The target is 50S ribosomal protein L9 from Buchnera aphidicola: MQIILLEKISNLGNKGDIVKVLPGYANNFLIPSKKAVLATKKNITYFENKKLEIKKQIDQKIISSKNKVDQIKSIGMINIASKSSIDGKFFGSIGVRDIINTLQSLGIIVHKSEINLLSNTIRSVGKYEVVFSPYKNISTTFIVNAISKK

The starting design is a 93-residue minibinder: QRLPVPLRPLSDVELVALRVLASDARRAIVDVTLRPPGAPEPDTYRVHIADGKPTVKFFDPELEPWEPIAEGPGKRITFTDPDGEEITLELVN

This is the structural model for those sequences.
């Protein structure tokens, strides 16, 4: 008897897998528990179409993530200015929001969760390595050059 | 100088890969790829280490990317993989 899994089941398969099981296991446990549905032509077609739609969305996200990484690699470094004392300590700080705003002004739109600072904020002039990570296993580093504003 | 990176699981989990994305003397951002026993595919977690305290993040494409899933007050952190299996990591010198 073939069924489509609605959740991962450790010894059987992952969510969305079509698997063959004994009819008693399917009819008396998996289907009543809403852990699977019967692999009818209608259900197979629905889940195959949904799987293709999800794959298309994932592929588009990967392509856009790689493009953003390439853009950030080509920039290499961004300059962010803030008012500082003579010894280079900022009166305020530079944070992830300032980095996002600067990248946006350069035509690169990023989300705060994609930016990783080693510190929470940048409080003095200098060059700081920042990790840009838009997708799993797709990341790059770039430099934030924190400079004194005239 | 570099901060040594956490290199070992304490649970019965295979460490498939470890990548240091950024580090300084006190902090690190590390991606670890782990395979629990019997798992067909490994998963990658991001560990943000500050002052010896780890935060574990997971990438879920349907949610906010790199969602925090655990924080440890000490050098050990325990979290749950997508299948409900418990994983423990330890920071090492």
């Amino acid at each position: 008897m073939q069924i489509i899994l609605l959740e991962k089941i450790s010894n059987l398969g992952n969510k969305g897998d079509i698997v063959k099981v004994l009819p008693g296991y399917a009819n008396n446990f998996l289907i009543p528990s809403k852990k699977a549905v019967l692999a009818t032509k209608k259900n197979i077609t629905y889940f195959e179409n949904k799987k293709l739609e999800i794959k298309k969305q994932i592929d588009q996200k990967i392509i856009s993530s790689k493009n953003k990484v390439d853009q950030i690699k080509s920039i290499g470094m961004i300059n962010i200015a803030s008012k500082s004392s003579i010894d280079g300590k900022f009166f305020g700080s530079i944070g992830v929001r300032d980095i996002i705003n600067t990248l946006q002004s350069l035509g690169i739109i990023v989300h705060k969760s994609e930016i990783n600072l080693l510190s929470n904020t940048i409080r003095s002039v200098g060059k700081y390595e920042v990790v840009f990570s838009p997708y799993k296993n797709i990341s790059t580093t770039f430099i934030v050059n924190a400079i004194s504003k005239k | 100088q570099r901060l040594p990176v956490p290199l070992r699981p304490l649970s019965d989990v295979e460490l498939v890969a470890l990548r240091v994305l950024a580090s300084d003397a006190r902090r690190a951002i590390v991606d670890v790829t782990l395979r629990p026993p019997g798992a067909p595919e490994p998963d990658t977690y991001r560990v943000h280490i500050a002052d010896g305290k780890p935060t574990v993040k997971f990438f879920d494409p349907e949610l906010e990317p790199w969602e925090p899933i655990a924080e440890g007050p000490g050098k050990r952190i325990t979290f749950t993989d997508p299948d409900g299996e418990e994983i423990t990591l330890e920071l090492v010198n």

All structures and binding outcomes here are computer predictions, not measurements. At one side of the site, target Leu118 and Val131 form a hydrophobic patch, covered by binder Leu21, Ala22, Asp24, Arg27 and Ile29. At the other, a target loop presents Ser133, Tyr135 and Lys136 to binder Thr44, Arg46, Phe59 and Trp66, while binder Glu64 reaches target His111 and Ser113. Each variant is made from the best design so far, called the template, and compared with it.

The first variant carries R27M, I29L, P40T and F59W. In the template, Arg27 and Ile29 lie against target Leu118, Phe59 meets target Tyr135 and Lys136, and Pro40 has no lasting contact. Swapped into the template, these mutations impair predicted binding. The variant cannot be placed reliably on the target, so its contacts are unknown. Reshaping both sides of the interface at once may spoil the fit.

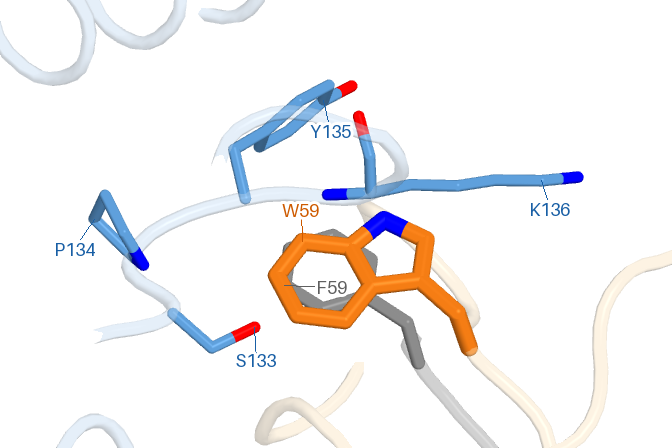
F59W beside target Tyr135 and Lys136, with the old side chain gray, the new one orange and target residues blue. Here and below, any dashes link polar atoms that lie close in one sampled model; the text follows the consensus of the predictions, so the two can differ.

Next come A22S, A28K, E64D and P65E. Ala22 rests on target Leu118, Glu64 hydrogen-bonds to target His111 and Ser113, and Ala28 and Pro65 only graze the site. For the complex, this is a predicted loss of affinity. No dependable pose emerges. Aspartate keeps glutamate's charge but is one carbon shorter, so it may fall short of the same partners.

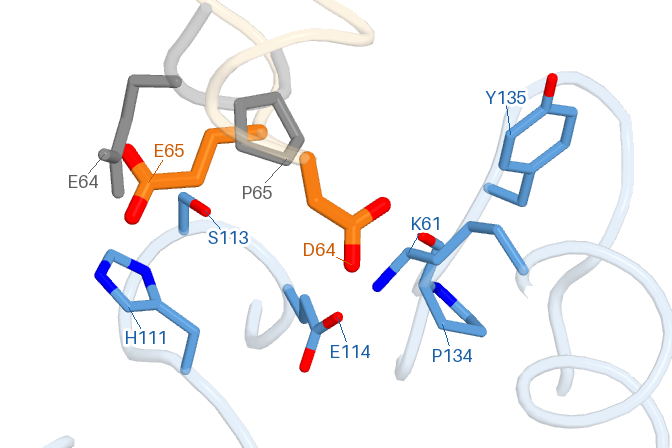
E64D and P65E, overlaid on the template's pose, near target His111 and Ser113.

S23L, E64N and W66D replace a serine at the edge of target Leu118, the same glutamate, and a tryptophan that hydrogen-bonds to target Ser133 and leans on Lys136. In the prediction, this mutant looks like a step backward. Its placement is uncertain, but a small carboxylate is probably a poor substitute for tryptophan's broad ring.

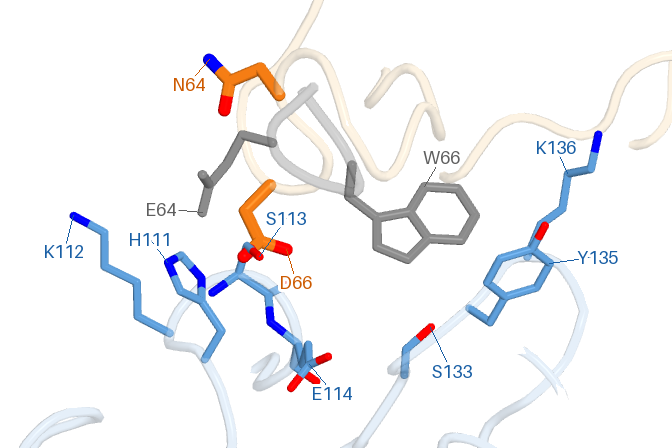
W66D and E64N, overlaid on the template's pose, near target Ser113, Ser133 and Lys136.

Another variant combines D24V, I29M, F59Y and E64Y. Asp24 and Ile29 contact target Leu118, Phe59 covers target Tyr135 and Lys136, and Glu64 bonds to target His111 and Ser113. Carrying these mutations, the binder is expected to bind less well than the template. Its position is unresolved, and either the altered cover over Leu118 or the loss of the glutamate could be responsible.

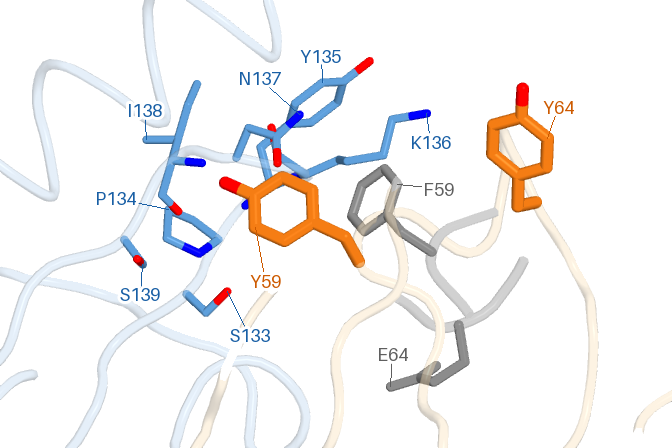
F59Y and E64Y, overlaid on the template's pose, with target Ser133 through Ser139.

L21I, R27Y and K57E alter the leucine on target Val131, the arginine along target Leu118 and Ser119, and a lysine that brushes target Asn116. The computed consequence is that binding worsens, so the starting design remains the template. There is no trustworthy pose to inspect, though a rigid ring may follow this loop less easily than arginine's flexible chain.

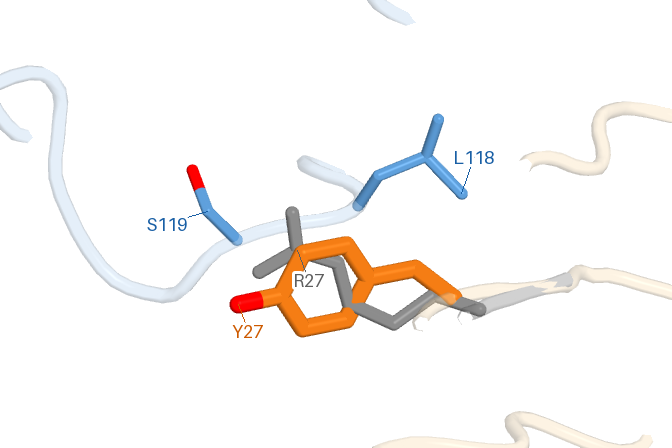
R27Y, overlaid on the template's pose, beside target Leu118 and Ser119.

Now consider F59Y, P61E and P65K. Phe59 lies against target Tyr135 and Lys136, while Pro61 and Pro65 only skim target Tyr135 and Ser113, respectively. In silico, these mutations should raise affinity, and the variant becomes the template. Tyr59 keeps the ring's contacts, Glu61 hydrogen-bonds to target Tyr135, and Lys65 settles against target Ser113. Elsewhere, binder Glu64 gains a salt bridge to target Lys61, and the backbones of binder Leu21 and Ser23 bond to target Thr141 and Glu129. Longer polar side chains plausibly reach what the prolines could not, although no single mutation can take the credit.

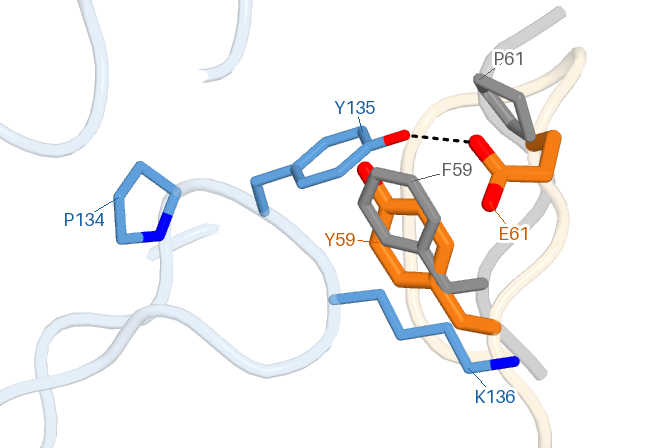
F59Y and P61E beside target Pro134, Tyr135 and Lys136.

The next mutations are D24N, T44Q and E61N. In this template, Asp24 contacts target Leu118, while Thr44 and Glu61 hydrogen-bond to target Asn137 and Tyr135, respectively. Introduced together, they severely impair predicted binding, and no clear pose is found. All the replacements can form hydrogen bonds, which suggests that length or charge matters as well as polarity.

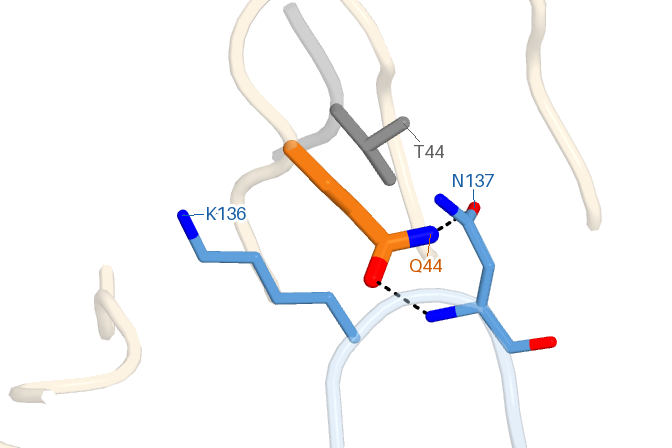
T44Q beside target Lys136 and Asn137.

D43P, Y59P and E61V change an aspartate that just reaches target Lys136, along with the tyrosine and glutamate that hold target Tyr135. For the modelled complex, the variant sharply reduces affinity. Its contacts cannot be assigned. Binder positions 43 and 59 lie in strands, where proline, with its constrained backbone and missing amide hydrogen, may disrupt the sheet itself.

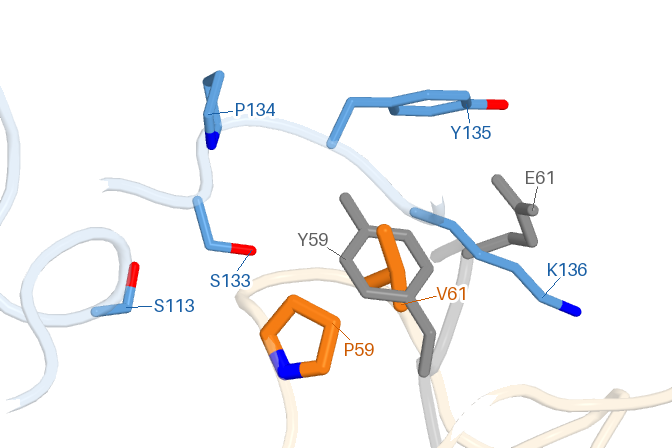
Y59P and E61V, overlaid on the template's pose, near target Tyr135 and Lys136.

S23H, D24M and Y59Q follow. The backbone of Ser23 bonds to target Glu129, Asp24 meets target Leu118, and Tyr59 rests on target Tyr135 and Lys136. Computationally, this mutant looks like a long step backward. It has no settled position on the target. One possible cause is that glutamine lacks the flat aromatic face that both phenylalanine and tyrosine offer.

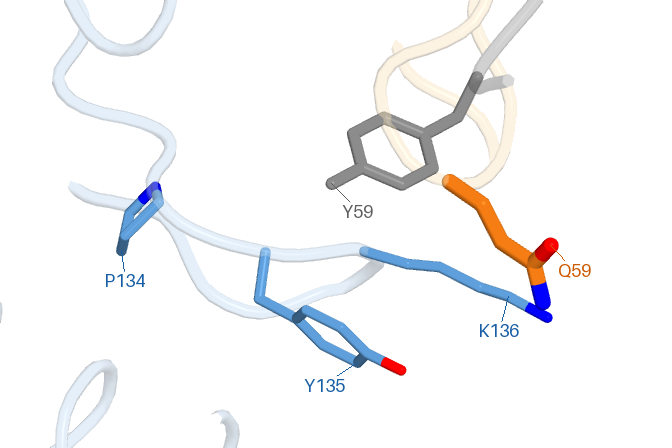
Y59Q beside target Pro134, Tyr135 and Lys136.

A22S, F58L, E61D and K65R are tried together. Ala22 sits on target Leu118, Phe58 grazes target Lys136, Glu61 bonds to target Tyr135, and Lys65 contacts target Ser113. With these mutations, the binder is predicted to be greatly impaired, and its pose is unreliable. Even conservative swaps change geometry: Asp61 may be too short for its partner, and Ser22 would bring a hydroxyl to a hydrophobic patch.

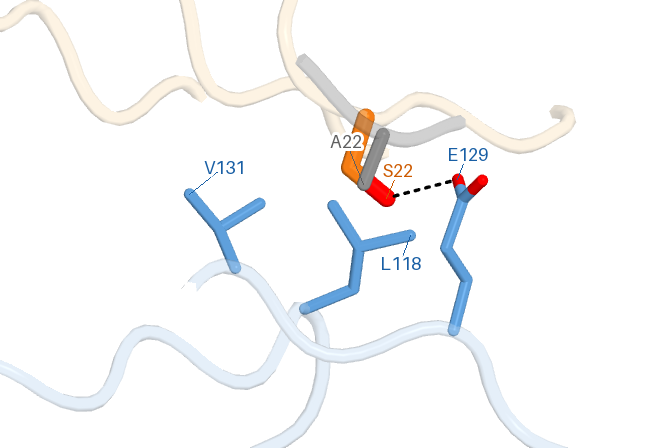
A22S near target Leu118, Glu129 and Val131.

L18A, T33D, E62Q and E67R all affect residues without a lasting target contact. The predicted result is that binding improves, and these mutations join the template. Of the new residues, only Asp33 reaches the target, brushing Asn137. Binder Arg19 now hydrogen-bonds to that asparagine, and binder His48 lies against target Leu118 and bonds to its backbone. Meanwhile, the hydrogen bonds from binder Leu21, Ser23 and Thr44 disappear. The mutated residues' own contacts do not explain the gain, which may come from a shift in how the binder sits.

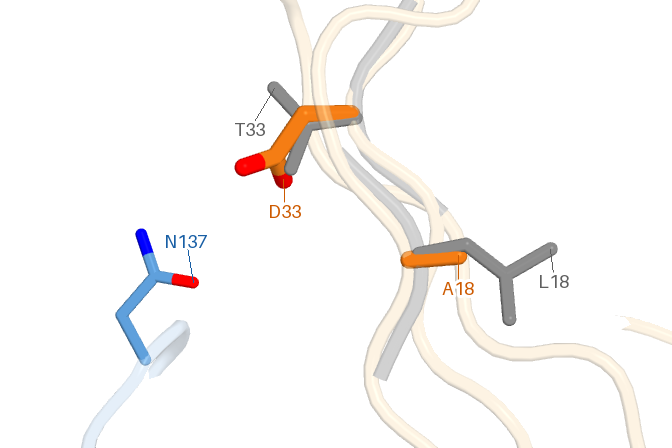
T33D and L18A with target Asn137, the earlier binder overlaid on the variant's pose.

Y59F, E64D and K65P restore two starting residues and shorten a glutamate. Here Tyr59 contacts target Tyr135, Glu64 hardly reaches target Lys61, and Lys65 leans on target His111. In silico, this set should lower affinity substantially. Phe59 meets target Tyr135 and Lys136, but Asp64 has no stable partner and Pro65 only skims target Ser113. Binder Glu61 also lets go of Tyr135, and binder Trp66 loses its backbone bond to Ser113. The mutated residues may therefore help to position their neighbors.

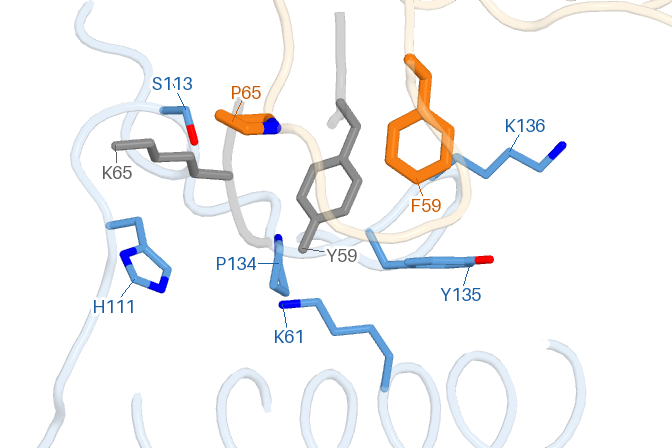
Y59F and K65P near target His111, Ser113, Tyr135 and Lys136.

In A22P, E64Q and K65D, the residues replaced touch target Leu118, Lys61 (faintly) and His111, respectively. Placed in the template, the mutations greatly weaken computed binding. No convincing pose remains. Proline may distort the strand facing Leu118, and aspartate at binder position 65 both shortens the side chain and reverses its charge.

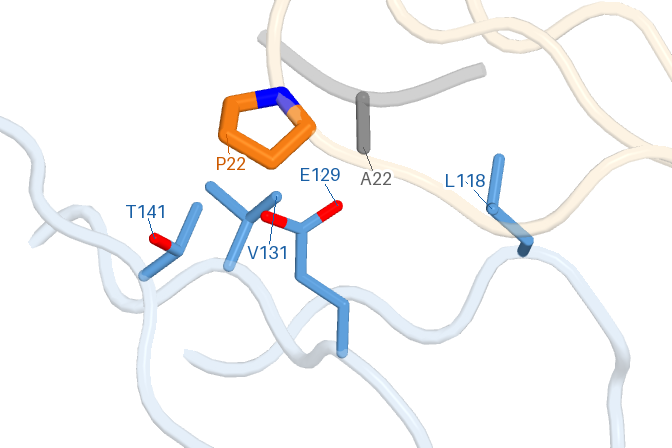
A22P, overlaid on the template's pose, near target Leu118 and Val131.

R19K, I29Y and Y59H alter the arginine bonded to target Asn137, the isoleucine on target Asn116 and Leu118, and the tyrosine on target Tyr135. For the complex, a large drop in affinity is expected. The new contacts are uncertain. Tyrosine may crowd the space around binder position 29, while lysine and histidine have less reach than the residues they replace.

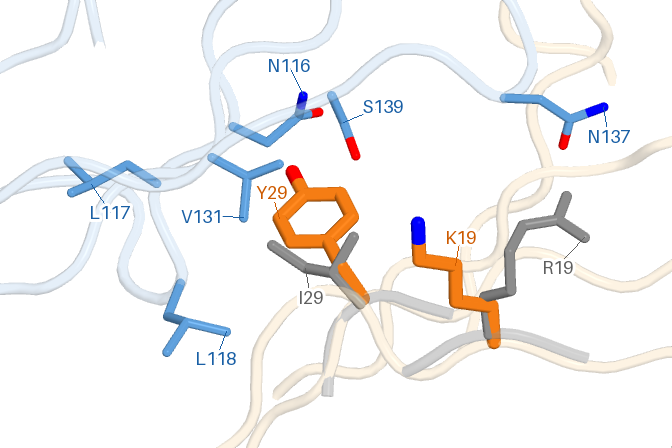
I29Y and R19K near target Asn116, Leu118, Val131 and Asn137.

Next are R46Q, A50S and L63G. Arg46 hydrogen-bonds to target Ser133, whereas Ala50 and Leu63 have no regular partner on the target. In the prediction, this mutant looks like an improvement, and it becomes the template. Gln46 keeps the bond to Ser133. Binder Leu21 gains contact with target Ser139, Ile29 with target Val131, and Arg27 bonds to the backbone of target Leu118. In exchange, binder His48 leaves Leu118 and Trp66 gives up a hydrogen bond to Ser133. The smaller, neutral glutamine may let the sheet sit closer, though the other mutations could contribute.

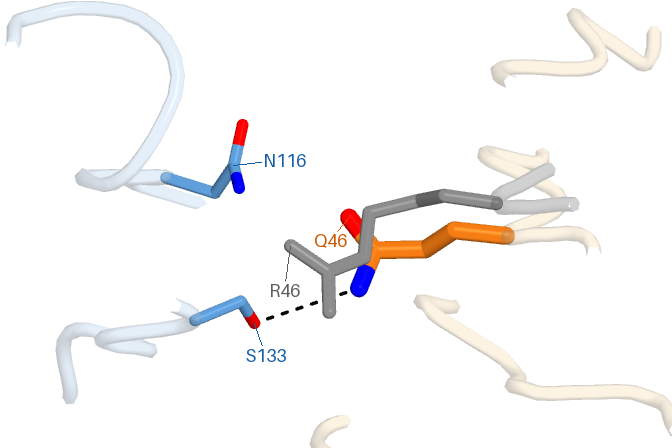
R46Q beside target Asn116 and Ser133.

I29M, K57N and E64L come next. Ile29 now touches target Asn116, Leu118 and Val131, while Lys57 and Glu64 make only glancing contact with target Asn116 and Lys61. Carrying these mutations, the binder is predicted to bind far less well than the template. It cannot be positioned with confidence. Methionine is hydrophobic too, but like the leucine and tyrosine tried here, it lacks isoleucine's branch next to the backbone, which may suit both the strand and the patch.

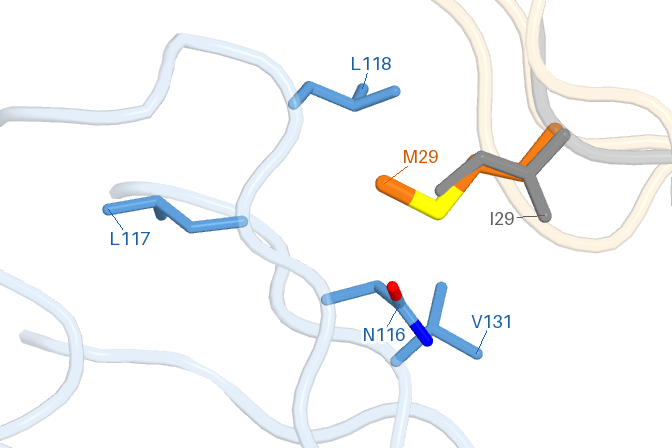
I29M beside target Asn116, Leu118 and Val131.

L21I, A22G and S23L change consecutive strand residues. Leu21 lies on target Val131 and Ser139, Ala22 rests on target Leu118, and Ser23 grazes it. The computed consequence is that binding holds at about the same level, and the template is kept. Ile21 preserves the leucine's contacts, while Gly22 and Leu23 touch the target only lightly. Binder Arg27 trades its bond to target Leu118 for bonds to Asn120 and the Leu117 backbone, and binder Tyr59 regains target Lys136. These gains may offset the contact lost at target Ser119 and Ser133.

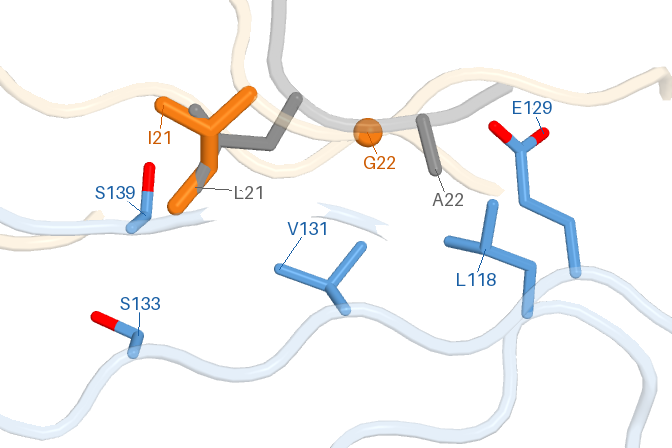
L21I and A22G near target Leu118, Val131 and Ser139.

The best design overall carries L18A, T33D, R46Q, A50S, F59Y, P61E, E62Q, L63G, P65K and E67R. It is predicted to bind far better than the starting design, with a confidently modelled interface.

Its sequence is: QRLPVPLRPLSDVELVAARVLASDARRAIVDVDLRPPGAPEPDTYQVHISDGKPTVKFYDEQGEKWRPIAEGPGKRITFTDPDGEEITLELVN

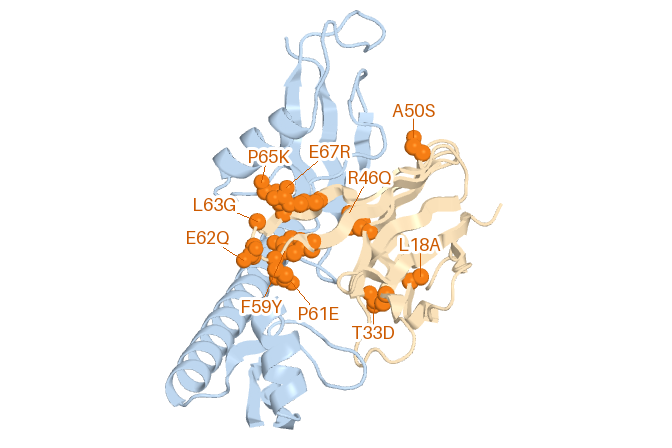
The whole final complex, with the target pale blue, the binder pale orange, and side chains that differ from the start as orange spheres.

Against target Leu118 and Val131, the predictions favor a close-fitting binder sheet: a branched hydrophobic residue at 21, a small residue at 22 (alanine, with glycine tolerated) and isoleucine at 29, flanked by Asp24 and Arg27. Against target Tyr135 and Lys136, they favor an aromatic ring at binder position 59 and glutamate at 61, which in the final complex hydrogen-bonds to Tyr135 and forms a salt bridge with Lys136. Binder Trp66 spans target Ser113, Ser133 and Lys136, and the long chain of binder Lys65 reaches target His111. Polar side chains complete the interface, with binder Gln46 bonding to target Ser133, and binder Arg19 and Thr44 to target Asn137.

The predictions disfavor variants that put proline into the strands at 22, 43 or 59, replace Ile29 or Trp66, remove the ring at 59 or shorten Glu61. Every variant that replaces binder Glu64 also fares worse, although its faint contact in the later templates does not explain why. Because the mutations always come in groups, each of these preferences is an inference. Taken together, they favor keeping the hydrophobic patch snugly covered and giving the polar side chains around it the reach to meet their partners.